# A nanobody against a YdhG-like protein, mutation by mutation

The target is a YdhG-like domain-containing protein from Bacteroidota: MGKKGAMPIFETVDDYIANQSEEAQGVLQELRAIIKEAVPDALELPNYKVPSFTLIRETKPEQQIMIAAYAKFISFYPFPAVVEQFEDELKDYKHGKGSVSFPFNKPLPKELIIKMIQFRKDEISNLN

The starting binder is a 122-residue nanobody (VHH): QVQLQESGGGLVQAGGSLRLSCAVSGSIFNGYLLGWYRQAPGKQREFVASITISGITVYRDSVKGRFTISRDNAKNTVYLQMNSLKPEDTAVYYCNAKRFSRSPFTETERYWGQGTQVTVSS

The site is mostly helical, spanning target residues P80 to K91 and Q118 to L127. It mixes aromatic side chains (F79, F86, F119) with polar and acidic ones (E84, Q85, D122, E123). The nanobody meets it with all three binding loops, CDR1 to CDR3, and part of its framework. Numbering is sequential along each chain and follows no antibody scheme.

All structures and binding effects here are computed predictions, not measurements. Each variant is made from, and compared with, the best design so far, called the template.

## 1. S50L, T57W and P104D

In the S50L, T57W, P104D mutant, predicted target binding is greatly diminished. In the template's CDR2, S50 hydrogen-bonds to target Q85, and the backbone of T57 to target K115. In CDR3, P104 rests on target F79 and P80 and bonds through its backbone to target K97.

The variant cannot be placed reliably on the target. Losing a hydroxyl or putting a charge against nonpolar rings could each hurt, but the mutations cannot be judged separately.

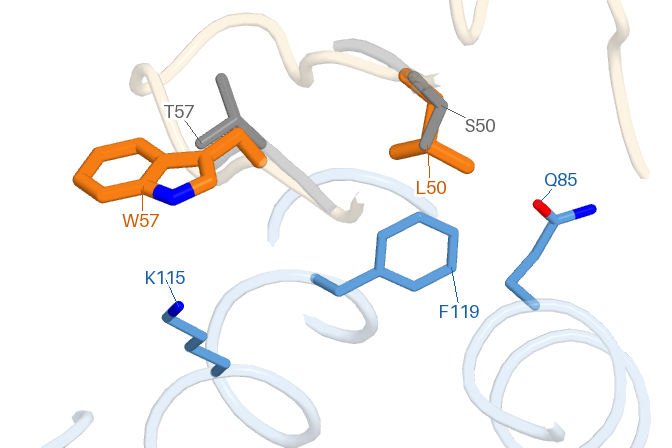
Binder mutations T57W and S50L, with old side chains in gray and new ones in orange, beside target Q85, K115 and F119 in blue. In every panel, a dashed line is a polar contact in that particular model; the text counts only contacts that most of the models share.

## 2. L33F

In the L33F variant, predicted recognition of the target is far poorer than in the template. L33, in CDR1, sits against target Q85 and F119, and with phenylalanine there no dependable complex emerges. Both side chains are hydrophobic, so the likely problem is fitting a larger, rigid ring into the space.

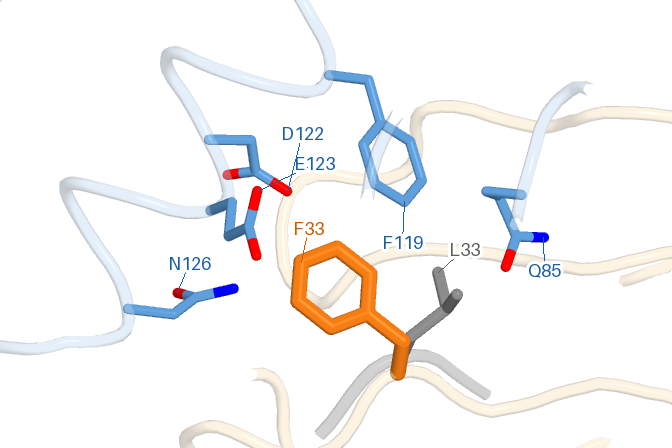
L33F with target Q85, F119, D122, E123 and N126.

## 3. F100V, R102L and S103M

Once F100V, R102L and S103M are introduced, the nanobody is predicted to become a much weaker binder. In the template's CDR3, F100 lies against target F119, E123 and N126, R102 leans on target L127, and S103 grazes target F79. The variant's position is uncertain, so its contacts cannot show which mutation is responsible.

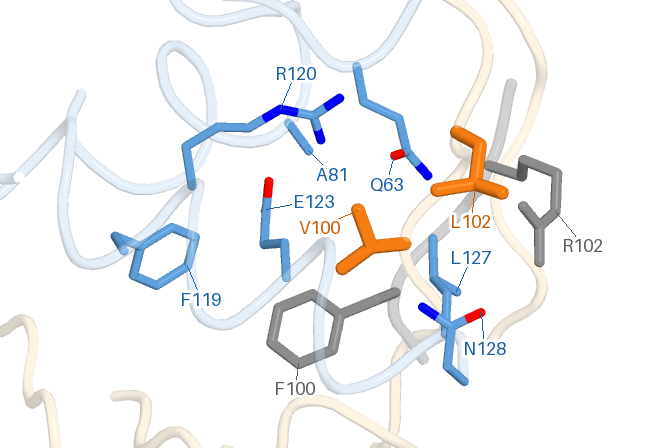
F100V and R102L among target residues including F119, E123 and L127.

## 4. S101Q

The predicted effect of S101Q on binding is favorable. Serine at this CDR3 position only brushes target F79, E123 and L127. Glutamine settles against target F79 and A81 and hydrogen-bonds to the A81 backbone. The longer side chain probably spans a gap that serine cannot, bringing its amide within reach of a partner. This variant becomes the template.

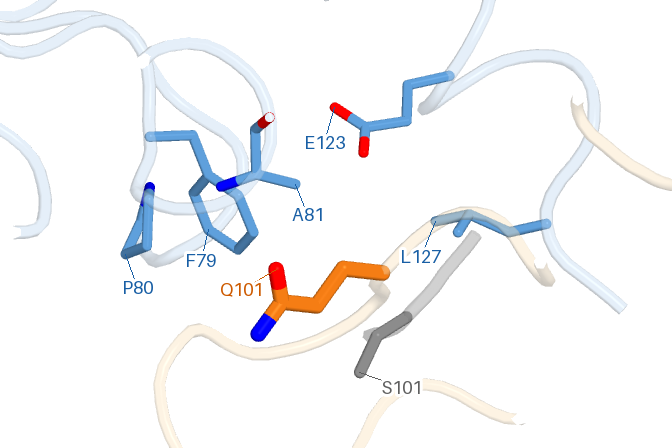
S101Q with target F79, P80, A81, E123 and L127.

## 5. I56E

I56E, within CDR2, strongly disfavors binding in the prediction. The template's I56 lies against target K115, Q118 and F119, whereas the variant finds no convincing placement. A nearby lysine might seem to invite glutamate, but this spot probably needs nonpolar contact, and taking a carboxylate out of water is costly.

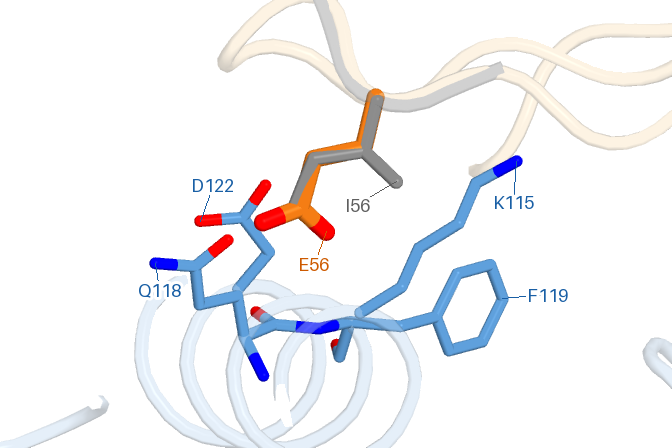
I56E, laid onto the template's pose, with target K115, Q118, F119 and D122.

## 6. S50K, I53K and R102M

For S50K, I53K and R102M against the target, the prediction is strongly unfavorable. In the template, S50 bonds to target Q85 and I53 just reaches target N126. Binder R102 touches target L127 and hydrogen-bonds to the backbone of target N128.

No reliable arrangement is found for the variant. A long, charged lysine may fit poorly where the small S50 sits, though the other mutations could also contribute.

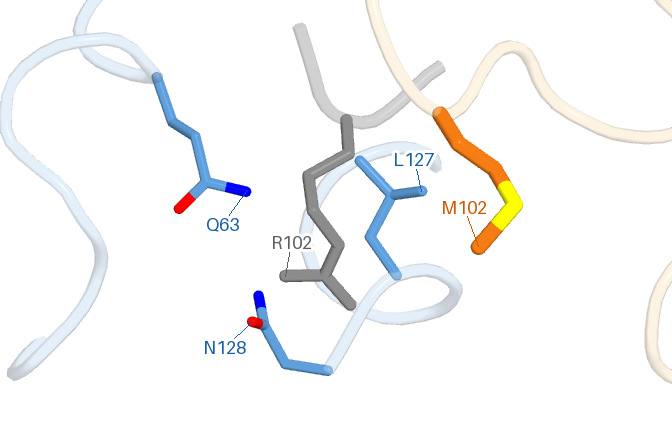
R102M with target Q63, L127 and N128.

## 7. S54Y

The S54Y mutant shows diminished target binding in the prediction. S54, in CDR2, hydrogen-bonds to target D122. Tyrosine lies against target D122 and S125 but loses that bond. Its hydroxyl sits much farther from the backbone, and the added surface contact apparently does not make up for a well-placed hydrogen bond.

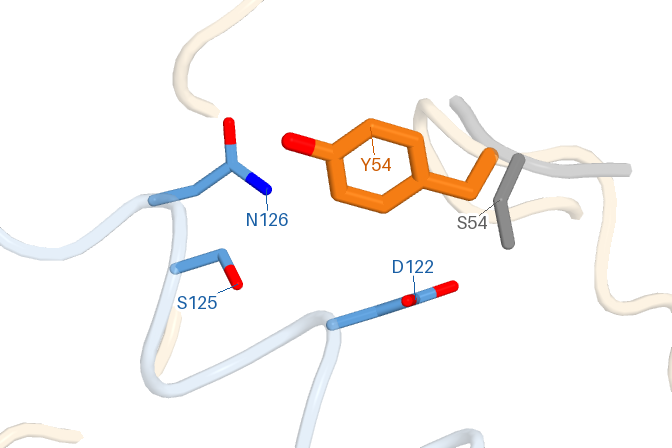
S54Y with target D122, S125 and N126.

## 8. G31N

In the G31N variant, modelled recognition of the target is about equal to the template's. G31, in CDR1, makes only glancing contact with target N126, and asparagine finds no lasting partner. The position seems to have room for this side chain without gaining from it, and the template keeps glycine.

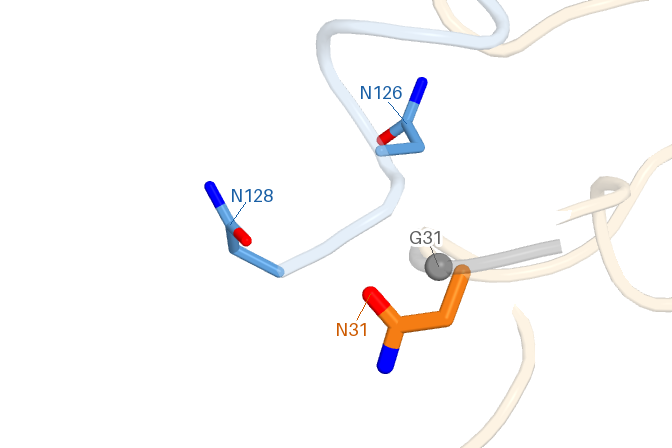
G31N with target N126 and N128.

## 9. I56R

Once I56R is introduced, the nanobody is expected to bind far more weakly. Isoleucine's fit against target K115, Q118 and F119 gives way to a complex too uncertain to interpret. Both charges now fare badly at binder position 56, which points to a need for a nonpolar side chain more than to repulsion by any one neighbor.

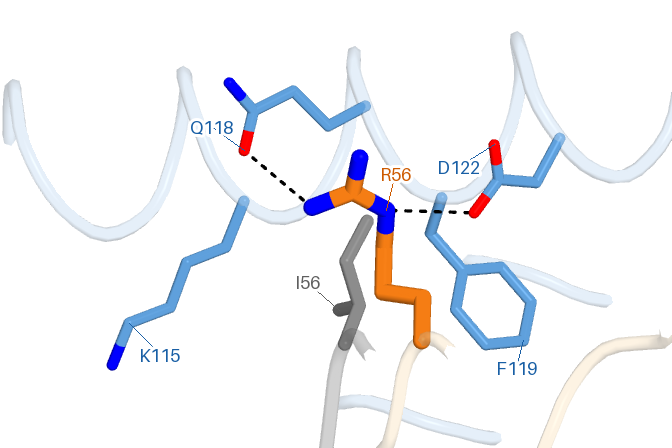
I56R with target K115, Q118, F119 and D122.

## 10. L33V

The computed effect of L33V on binding is unfavorable. Leucine touches target Q85 and F119, while the shorter valine keeps only F119. Binder F100 gains a contact with target D122, apparently without compensating. Taken with L33F, this suggests that the position needs leucine's size and shape as well as its hydrophobicity.

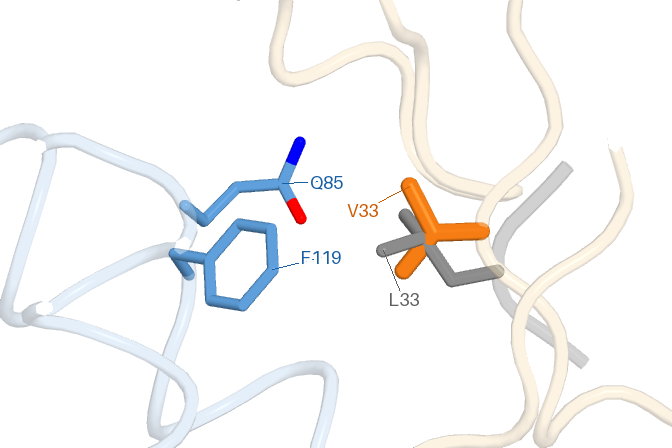
L33V with target Q85 and F119.

## 11. I56L, K98L and F100I

Together, I56L in CDR2 and K98L and F100I in CDR3 strongly favor predicted binding. Binder position 56 stays nonpolar, shifting from target K115, Q118 and F119 to Q118 and D122. K98 gives up a salt bridge to target E84 and a hydrogen bond to target Q85, and its replacement rests on target A81. I100 keeps phenylalanine's contacts with target E123 and N126 and adds L127.

Elsewhere, framework Y37 gains a hydrogen bond to target E84, binder I53 meets target N126, and binder Q101 meets target P80. Binder T57 loses its backbone bond to target K115, and binder P104 leaves target P80.

Aliphatic side chains plausibly suit the target's nonpolar A81 and L127, while Y37 may offset the lost salt bridge. No single mutation can be credited, and all three enter the template.

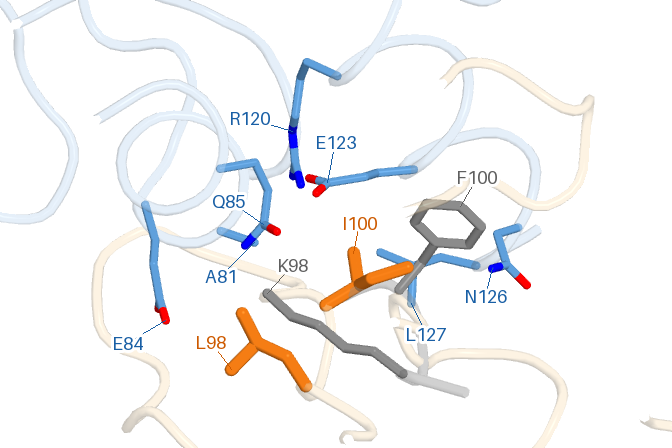
F100I and K98L among target residues including A81, E84, Q85, E123 and L127.

## 12. S54G, V58F and T108V

For S54G, V58F and T108V against the target, the computed result is strongly unfavorable. In the template, S54 bonds to target D122, and V58, also in CDR2, nestles against target Q85, F86 and F119. T108, in CDR3, has no persistent contact. The variant has no trustworthy bound structure, so this result alone cannot assign the loss.

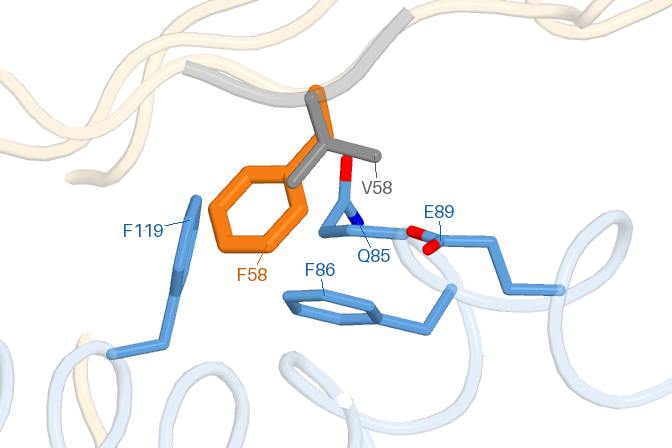
V58F, laid onto the template's pose, with target Q85, F86, E89 and F119.

## 13. T108V

In the T108V mutant, predicted target binding is roughly preserved. Valine resembles threonine in shape, with a methyl in place of the hydroxyl. It lightly touches target P80, where threonine has no steady partner, while binder R102 loses its hydrogen bond to the backbone of target L127. The position appears peripheral, and the template keeps threonine.

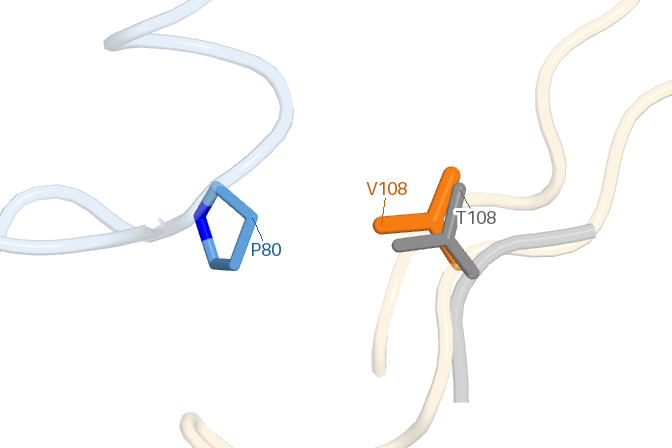
T108V with target P80.

## 14. L33S

In the L33S variant, predicted recognition is far poorer than in the template. Leucine's close fit against target Q85 and F119 dwindles to faint contact with F119 and E123. In the framework, R60 gains a salt bridge to target D88, and D61 no longer presses against that like charge. These seemingly helpful changes are probably outweighed by the lost hydrophobic packing.

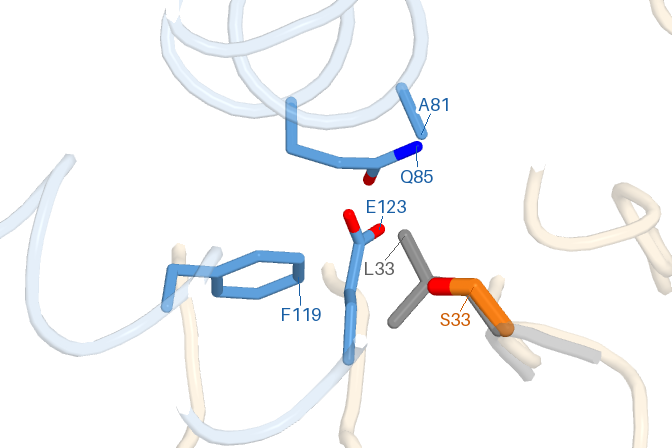
L33S with target A81, Q85, F119 and E123.

## 15. L33S, I53V and T108V

Once L33S, I53V and T108V are introduced, the nanobody becomes a much weaker binder in the prediction. S33 again hardly reaches target F119. V53 keeps isoleucine's contact with target N126, and V108 now lies against target P80 and E84.

Binder Q101 gains a bond to the backbone of target A81, but binder Y37, F47 and S103 lose their contacts with target E84, Q85 and E62, respectively. L33S is the likeliest cause, since it is so damaging alone.

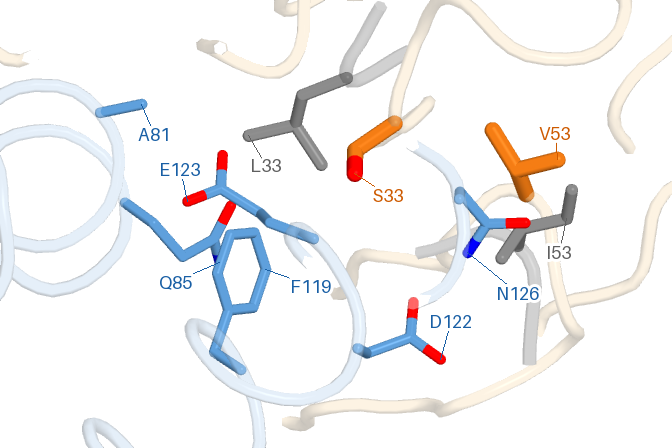
L33S and I53V among target residues including Q85, F119 and N126.

## 16. V58F

The predicted effect of V58F on binding is strongly unfavorable. Valine fits against target Q85, F86 and F119, and the variant cannot be positioned with confidence. Aromatic neighbors might seem to welcome another ring, but there is probably no room. This mutation alone would suffice to explain variant 12.

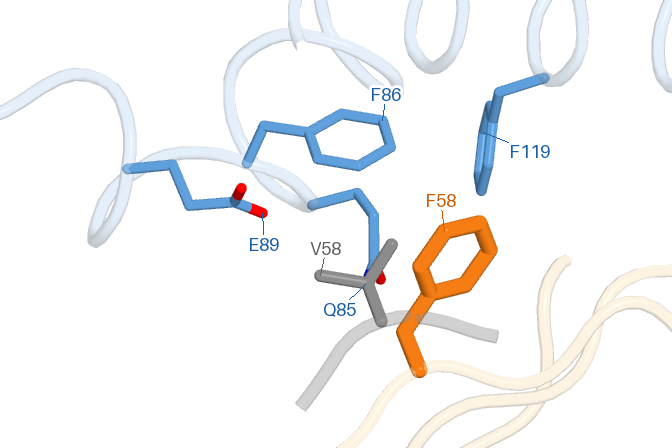
V58F with target Q85, F86, E89 and F119.

## 17. S54G

S54G, within CDR2, has a roughly neutral influence on predicted binding. Glycine lacks serine's hydroxyl, yet hydrogen-bonds to target D122 through its backbone. Binder S103 loses contact with target E62. Set beside S54Y, this suggests that the bond to D122 matters more than which group supplies it. The template keeps serine.

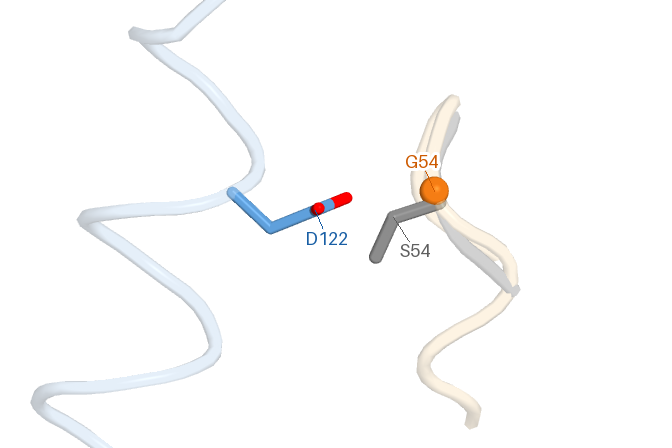
S54G with target D122.

## The final design

The best design overall is variant 11: QVQLQESGGGLVQAGGSLRLSCAVSGSIFNGYLLGWYRQAPGKQREFVASITISGLTVYRDSVKGRFTISRDNAKNTVYLQMNSLKPEDTAVYYCNALRIQRSPFTETERYWGQGTQVTVSS

It carries I56L, K98L, F100I and S101Q and is predicted to bind far better than the starting nanobody, although confidence in its modelled interface is only moderate.

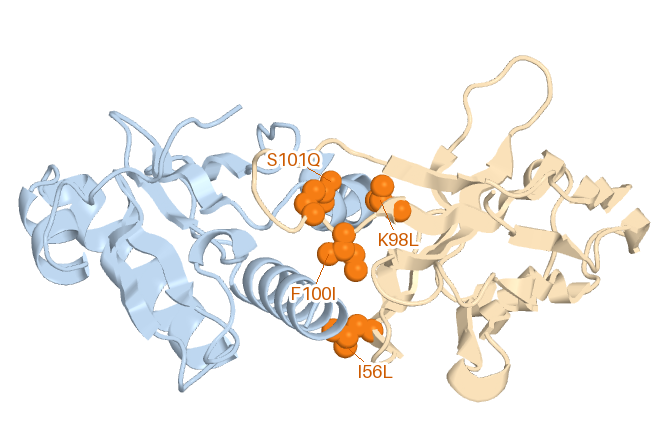
The final complex, with the target in pale blue, the binder in pale orange and side chains that differ from the start as orange spheres.

## What this target wants from a binder

The predictions favor closely fitted aliphatic side chains against target Q85 and F119: leucine at binder position 33 and valine at 58. They also favor the binder's L56, L98 and I100 as a set, meeting target Q118, A81 and L127, respectively. Glutamine is preferred to serine at binder position 101, where it ends up against target P80 with a backbone bond to target R120.

Polar contacts surround this packing. Binder S50 bonds to target Q85, binder T52 and S54 to target D122, and binder Y37 and R110 to target E84. Of these binder positions, only 54 is tested alone, and it favors a small residue that keeps the hydrogen bond.

The predictions disfavor phenylalanine at binder positions 33 and 58, smaller residues at 33, either charge at 56, and tyrosine at 54. G31N and T108V make little difference. Mutations at binder positions 50, 53, 57 and 102 to 104 appear only in poorly performing combinations, so their individual preferences remain open.